How does a small helical protein grip a surface that mixes oily, polar and charged groups? Covering nonpolar atoms is generally favorable, but a polar group stripped of water needs a new partner. The target here is the sulfur relay protein TusB/DsrH from Pseudoteredinibacter isoporae, and the binder has 72 residues.

Target sequence: MSSLHILNTANSEPWQSCQTLCQAGDAIVFYADGVALTLQEERLRDLIDKGVKCYALQDDCLARGLSPKPDLLELIDYDIWVSLSTQYKNSPNWS

Starting binder: SDDDEEKEEKMRKGLRYLFKYKDKLKEDGNEELAEEVKKLIELAKKDPKEALEMAKEIGREMLIIILSPILN

The two are predicted to dock like this:
Amino acid sequence: MSSLHILNTANSEPWQSCQTLCQAGDAIVFYADGVALTLQEERLRDLIDKGVKCYALQDDCLARGLSPKPDLLELIDYDIWVSLSTQYKNSPNWS
Amino acid sequence: SDDDEEKEEKMRKGLRYLFKYKDKLKEDGNEELAEEVKKLIELAKKDPKEALEMAKEIGREMLIIILSPILN
Repeated sequence: MSSLHILNTANSEPWQSCQTLCQAGDAIVFYADGVALTLQEERLRDLIDKGVKCYALQDDCLARGLSPKPDLLELIDYDIWVSLSTQYKNSPNWS
Repeated sequence: SDDDEEKEEKMRKGLRYLFKYKDKLKEDGNEELAEEVKKLIELAKKDPKEALEMAKEIGREMLIIILSPILN
């Protein structure tokens, strides 16, 4: 069963655990302080190669002056996030 | 007051997202969970703190994420 992983902090341990447990078909949403993780472009590319889709809340990126590359992730708002979340049975929160 | 207006706006946004979640569940064929979210919407209008507890019992993280700003 595919999972929609949620990261709201930039702490390294939860991020490393999330990366390890993600499987092809999973997705990740970065929001709040977690959007800082989108700066780790090599890690995002590893996840893409693994078959994981990445999303970040646009407003949280803007608030922190971040402009993630569109080939690495899709910027979303809450309306898109709500729609995504119904497609996954599990949404683990890594903090 | 300004504080009351902010709370009302947070409530309106939260209810809109709960309705969207419910409608999407129904579209996806998850009628049972959609009914639980319908009950959650009615509770949130009356008692947002109890609604948060109900959301935890339902066990869908998105419901907690939608409701938490209403209480802050």

The site centers on a target helix bearing Y78, D79, W81, V82, S83, S85 and T86, with I6, S91 and N93 nearby. The binder meets it with helices 1 and 4. All structures and effects on binding here come from computation, not experiment. Each design is compared with its parent, the best design so far.

In helix 4, the binder's E61 touches target I6 and hydrogen-bonds to N93. What does E61Y do? The design scores below the parent. Tyrosine keeps both partners and the hydrogen bond, and binder I65 gains target Y31, so the contacts do not explain the decline.

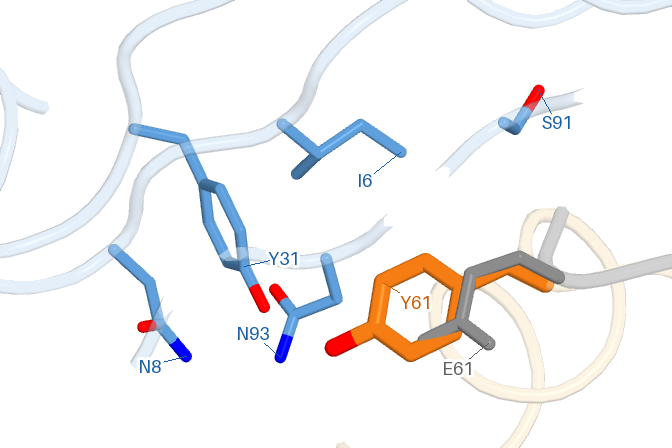
E61Y near target I6, S91 and N93, with the old side chain gray, the new one orange and target residues blue. These views use one predicted model apiece and draw its polar contacts as dashes; a bond that most other predictions lack is treated as absent in the text.

Next door, binder M62 lies against target Y78, W81, V82 and S85. How does M62R fare? It is predicted to be very damaging. No reliable binding arrangement emerges, probably because a charge is costly to bury on this largely nonpolar patch.

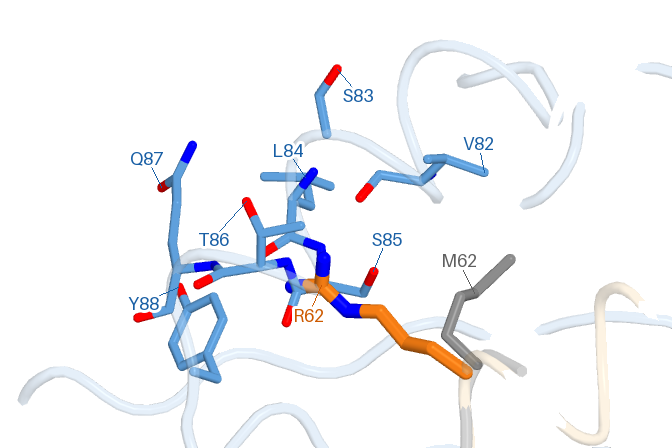
M62R laid onto the parent's pose, near target V82, S85 and T86.

Binder Y17, in helix 1, touches target Y78 and V82, while I65, in helix 4, touches I6, Y78 and W81. What follows from Y17F+I65H? The pair is inferior by the score. The binder shifts: F17 adds target W81, while H65 leaves isoleucine's partners for N93 and a hydrogen bond to the S91 backbone. Lost nonpolar contact may be the cost, but neither replacement is tested alone.

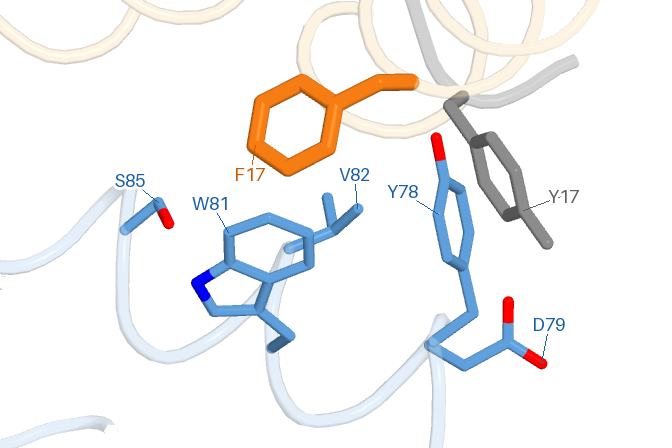
Y17F, from Y17F+I65H, with target Y78, W81 and V82.

The binder's loop residue R60 only grazes target Y88 and K89. Does R60P matter? It is predicted to be severely harmful, and the binder has no dependable placement. With so little contact to lose, the likelier cause is proline restricting the backbone just ahead of E61 and M62.

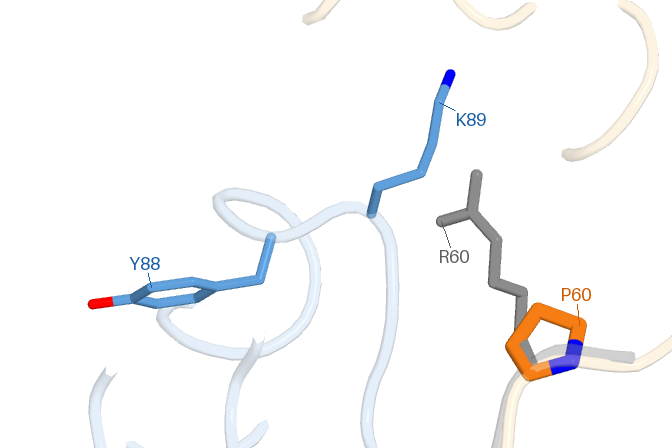
R60P beside target Y88 and K89.

Back in helix 1, binder K24 rests against target T86. What about K24L? This design scores above the parent and takes its place. Leucine reaches target V82 and S83 as well as T86, and plausibly covers the valine and threonine methyl groups better than lysine does. Binder K20 also gains a hydrogen bond to the target's D79 backbone, although D28 loses its bond to T86.

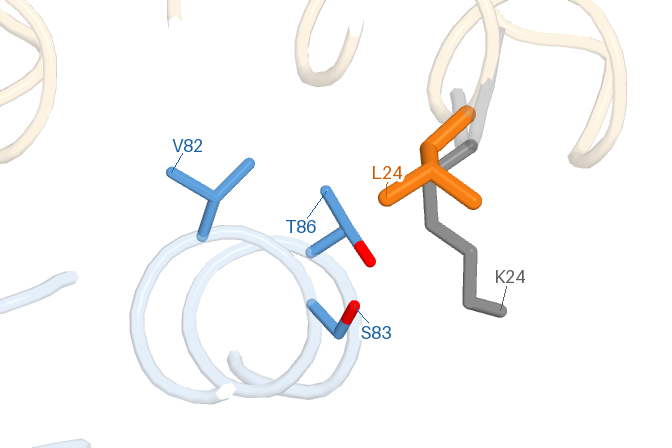
K24L with target V82, S83 and T86.

Binder R16, in helix 1, forms a salt bridge with target D79, and M62 now touches W81, V82 and S85. Where does R16K+M62Y lead? It scores far below the parent, with no trustworthy model of the complex. Lysine keeps the charge with less reach, and tyrosine may be too bulky, but their effects cannot be separated.

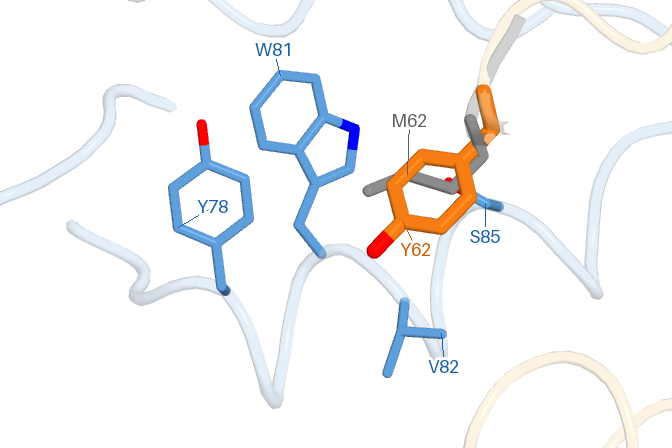
M62Y, from R16K+M62Y, with target Y78, W81, V82 and S85.

How does M62H alone do against that same target patch of W81, V82 and S85? It is greatly inferior by the score. The binder's position is again uncertain, suggesting that a rigid, polar ring substitutes poorly for a flexible, nonpolar chain.

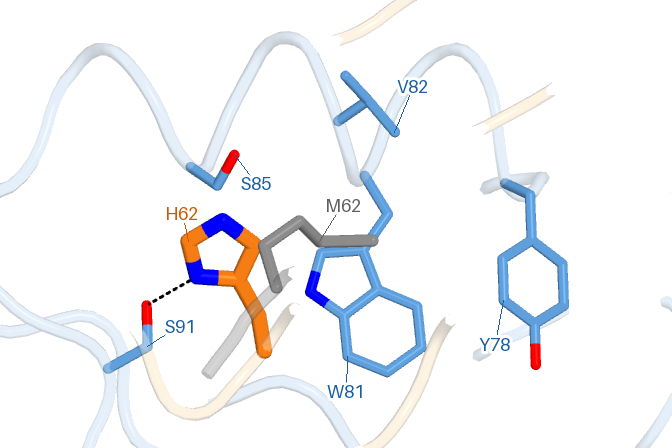
M62H near target W81, V82 and S85.

From helix 1, binder K20 makes a salt bridge with target D79, hydrogen-bonds to its backbone and touches V82. What happens with K20N? The replacement is predicted to be strongly damaging. Asparagine still hydrogen-bonds to D79, but the salt bridge is gone, and both this position and binder L24 lose target V82. Lysine's charge and length probably both count.

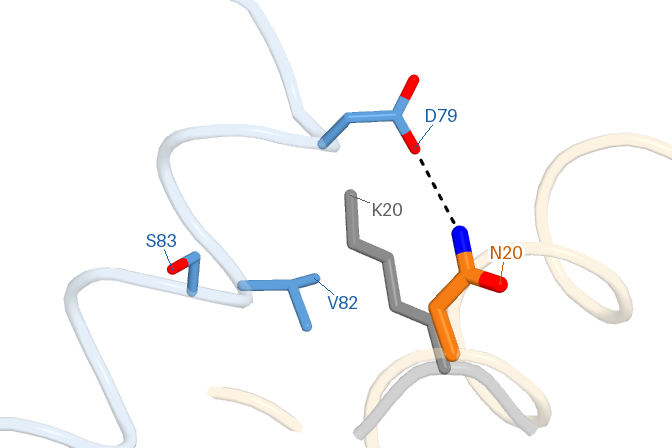
K20N with target D79, V82 and S83.

Late in helix 4, binder P69 just brushes target Y78. What does P69F bring? It is predicted to be highly advantageous, and the design becomes the parent. Phenylalanine settles against Y78, likely giving that ring a broad nonpolar partner, and removing proline may also steady the helix. The gain comes even though binder E61 loses target I6 and binder I66 slips from V82.

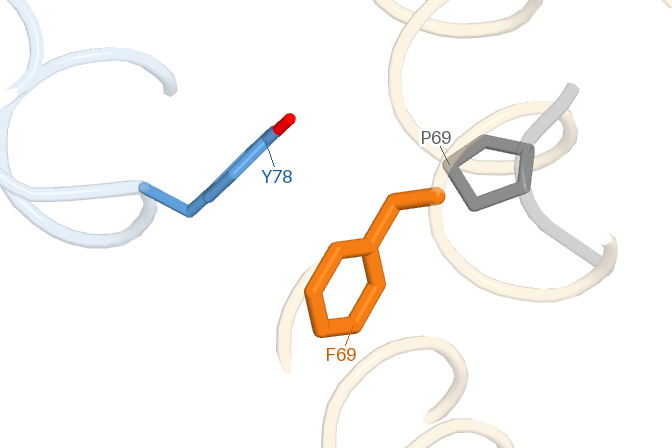
P69F beside target Y78.

Binder M62 still contacts target W81, V82 and S85. What is the effect of M62I? The design scores below the parent. Isoleucine keeps all those partners, so the contacts offer no clear reason. Its shorter, branched shape may fit less closely, though it costs less than arginine or histidine did here.

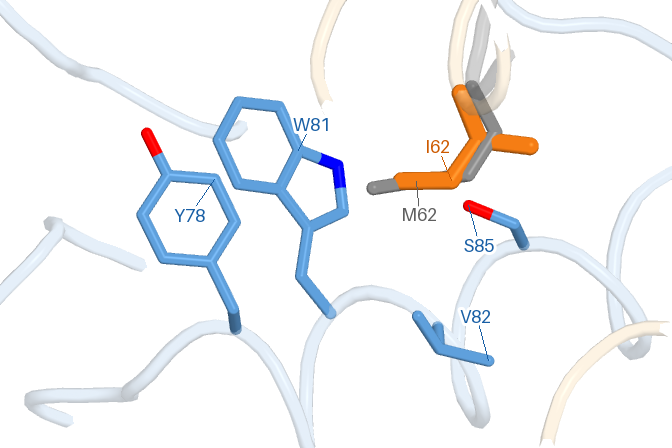
M62I with target W81, V82 and S85.

Binder E61 now touches and hydrogen-bonds to target N93. How does E61M compare? It is inferior by the score. The binder shifts, and M61 takes over target W81, V82 and S85 from M62, also touching Y78. The new methionine seems to compete for an occupied patch while giving up the bond to N93.

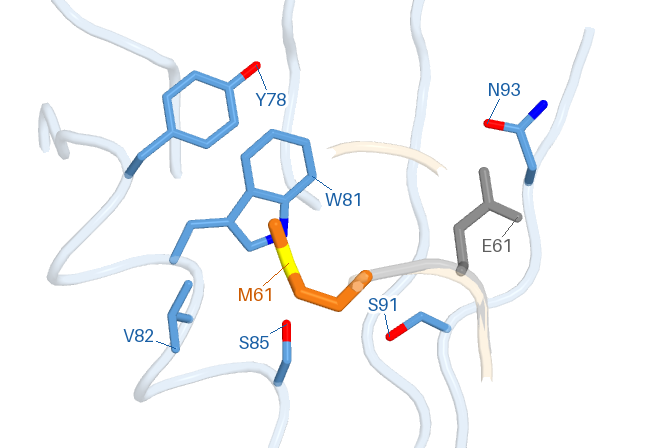
E61M with target Y78, W81, V82, S85 and N93.

In helix 1, binder L25 now has no lasting target contact, and D28 only skims target T86. What comes of L25R+D28Q? The pair is predicted to be helpful and is carried forward. R25 lies against T86, and Q28 hydrogen-bonds to its backbone. Longer polar side chains seem to suit this edge of the site, though neither can be credited alone.

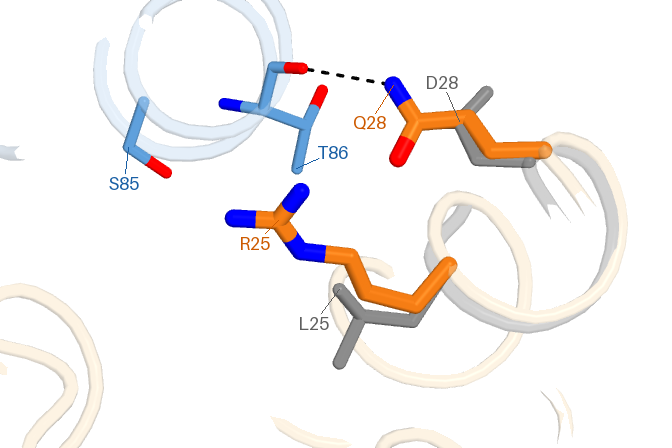
L25R+D28Q beside target S85 and T86.

Binder K20 retains its links to target D79 and V82 and now also hydrogen-bonds to S83. Where does K20H land? It scores far below the parent. Histidine makes no stable contact with the target. Shorter than lysine and mostly neutral, it probably lacks both the reach and the charge.

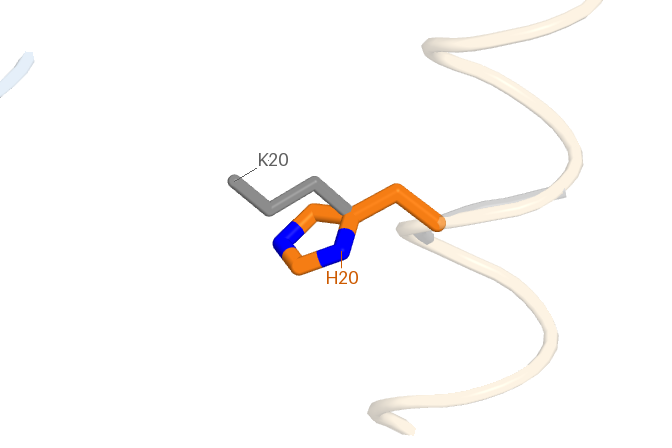
K20H, with the old binder laid onto the new pose and no target residue close enough to draw.

Binder Y21, in helix 1, covers target V82 and T86, while I66, in helix 4, hardly meets V82. What does Y21L+I66V do? The pair is predicted to be harmful. L21 keeps V82 but loses T86, V66 remains marginal, and binder I65 gains target Y78. The smaller side chain at 21 is a plausible cause, though it is not isolated.

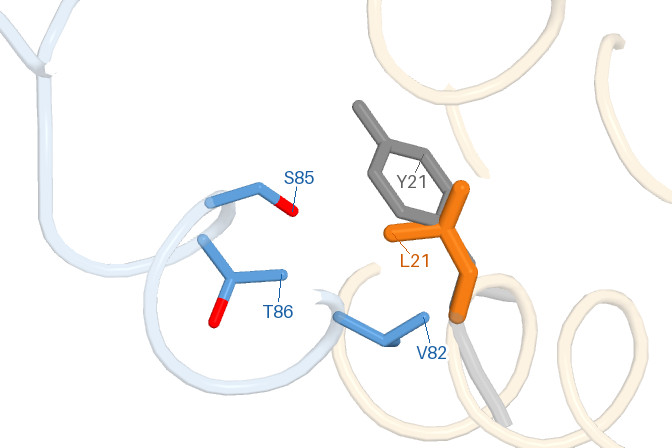
Y21L, from Y21L+I66V, with target V82, S85 and T86.

Binder Y17 now touches target Y78 and D79, while E61 touches S91 and hydrogen-bonds to N93. How does Y17D+E61D fare? It is far inferior by the score, and no convincing complex is modelled. D17 would put a negative charge near target D79, and D61 may fall short of N93; either or both could be responsible.

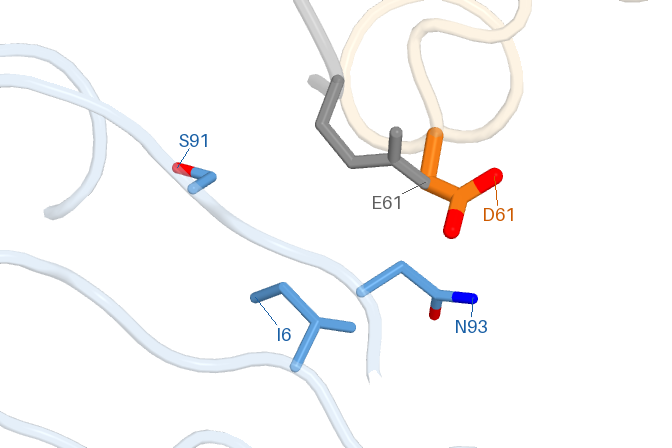
E61D, from Y17D+E61D, with target I6, S91 and N93.

And what of K20E, replacing the binder lysine that engages target D79, V82 and S83? It is predicted to be severely damaging, leaving the binder's placement unresolved. Glutamate would likely repel D79, and like asparagine and histidine it cannot supply lysine's long, positively charged arm.

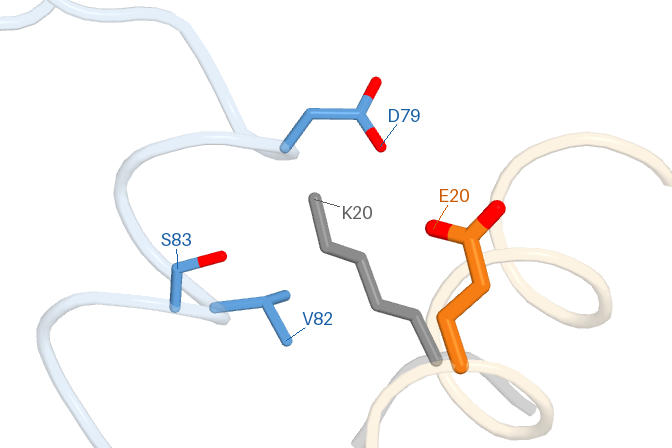
K20E laid onto the parent's pose, with target D79, V82 and S83.

The best design overall carries K24L+L25R+D28Q+P69F. It scores far above the start, and its interface is predicted with confidence.

Final binder: SDDDEEKEEKMRKGLRYLFKYKDLRKEQGNEELAEEVKKLIELAKKDPKEALEMAKEIGREMLIIILSFILN

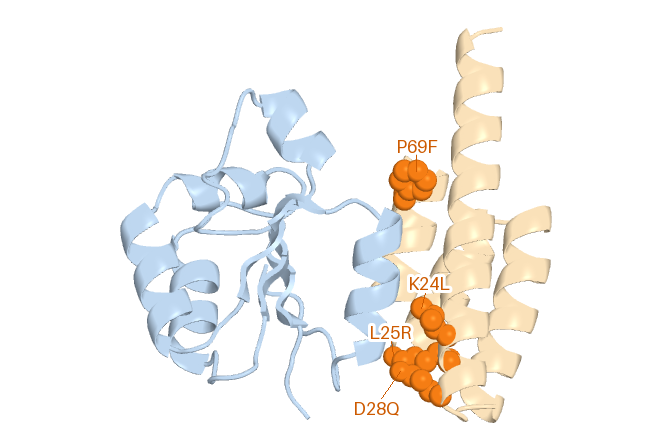
The final complex, with the target pale blue, the binder pale orange and side chains that differ from the start as orange spheres.

So what does this target want from a binder? The predictions favor a long, positive side chain at binder position 20, pairing with target D79 alongside R16, and a flexible, nonpolar methionine at 62 against target W81, V82 and S85. They reward leucine at 24, near target S83 and T86, and especially phenylalanine at 69, against target Y78. At the edges they prefer binder E61 bonding to target N93, and R25 with Q28 around target T86. Binder Y17, Y21 and I65 look worth keeping, although they are only ever changed in pairs with other replacements.

The same predictions argue against short, neutral or acidic side chains at binder position 20, charge, rings or branching at 62, tyrosine or methionine at 61, and proline at 60.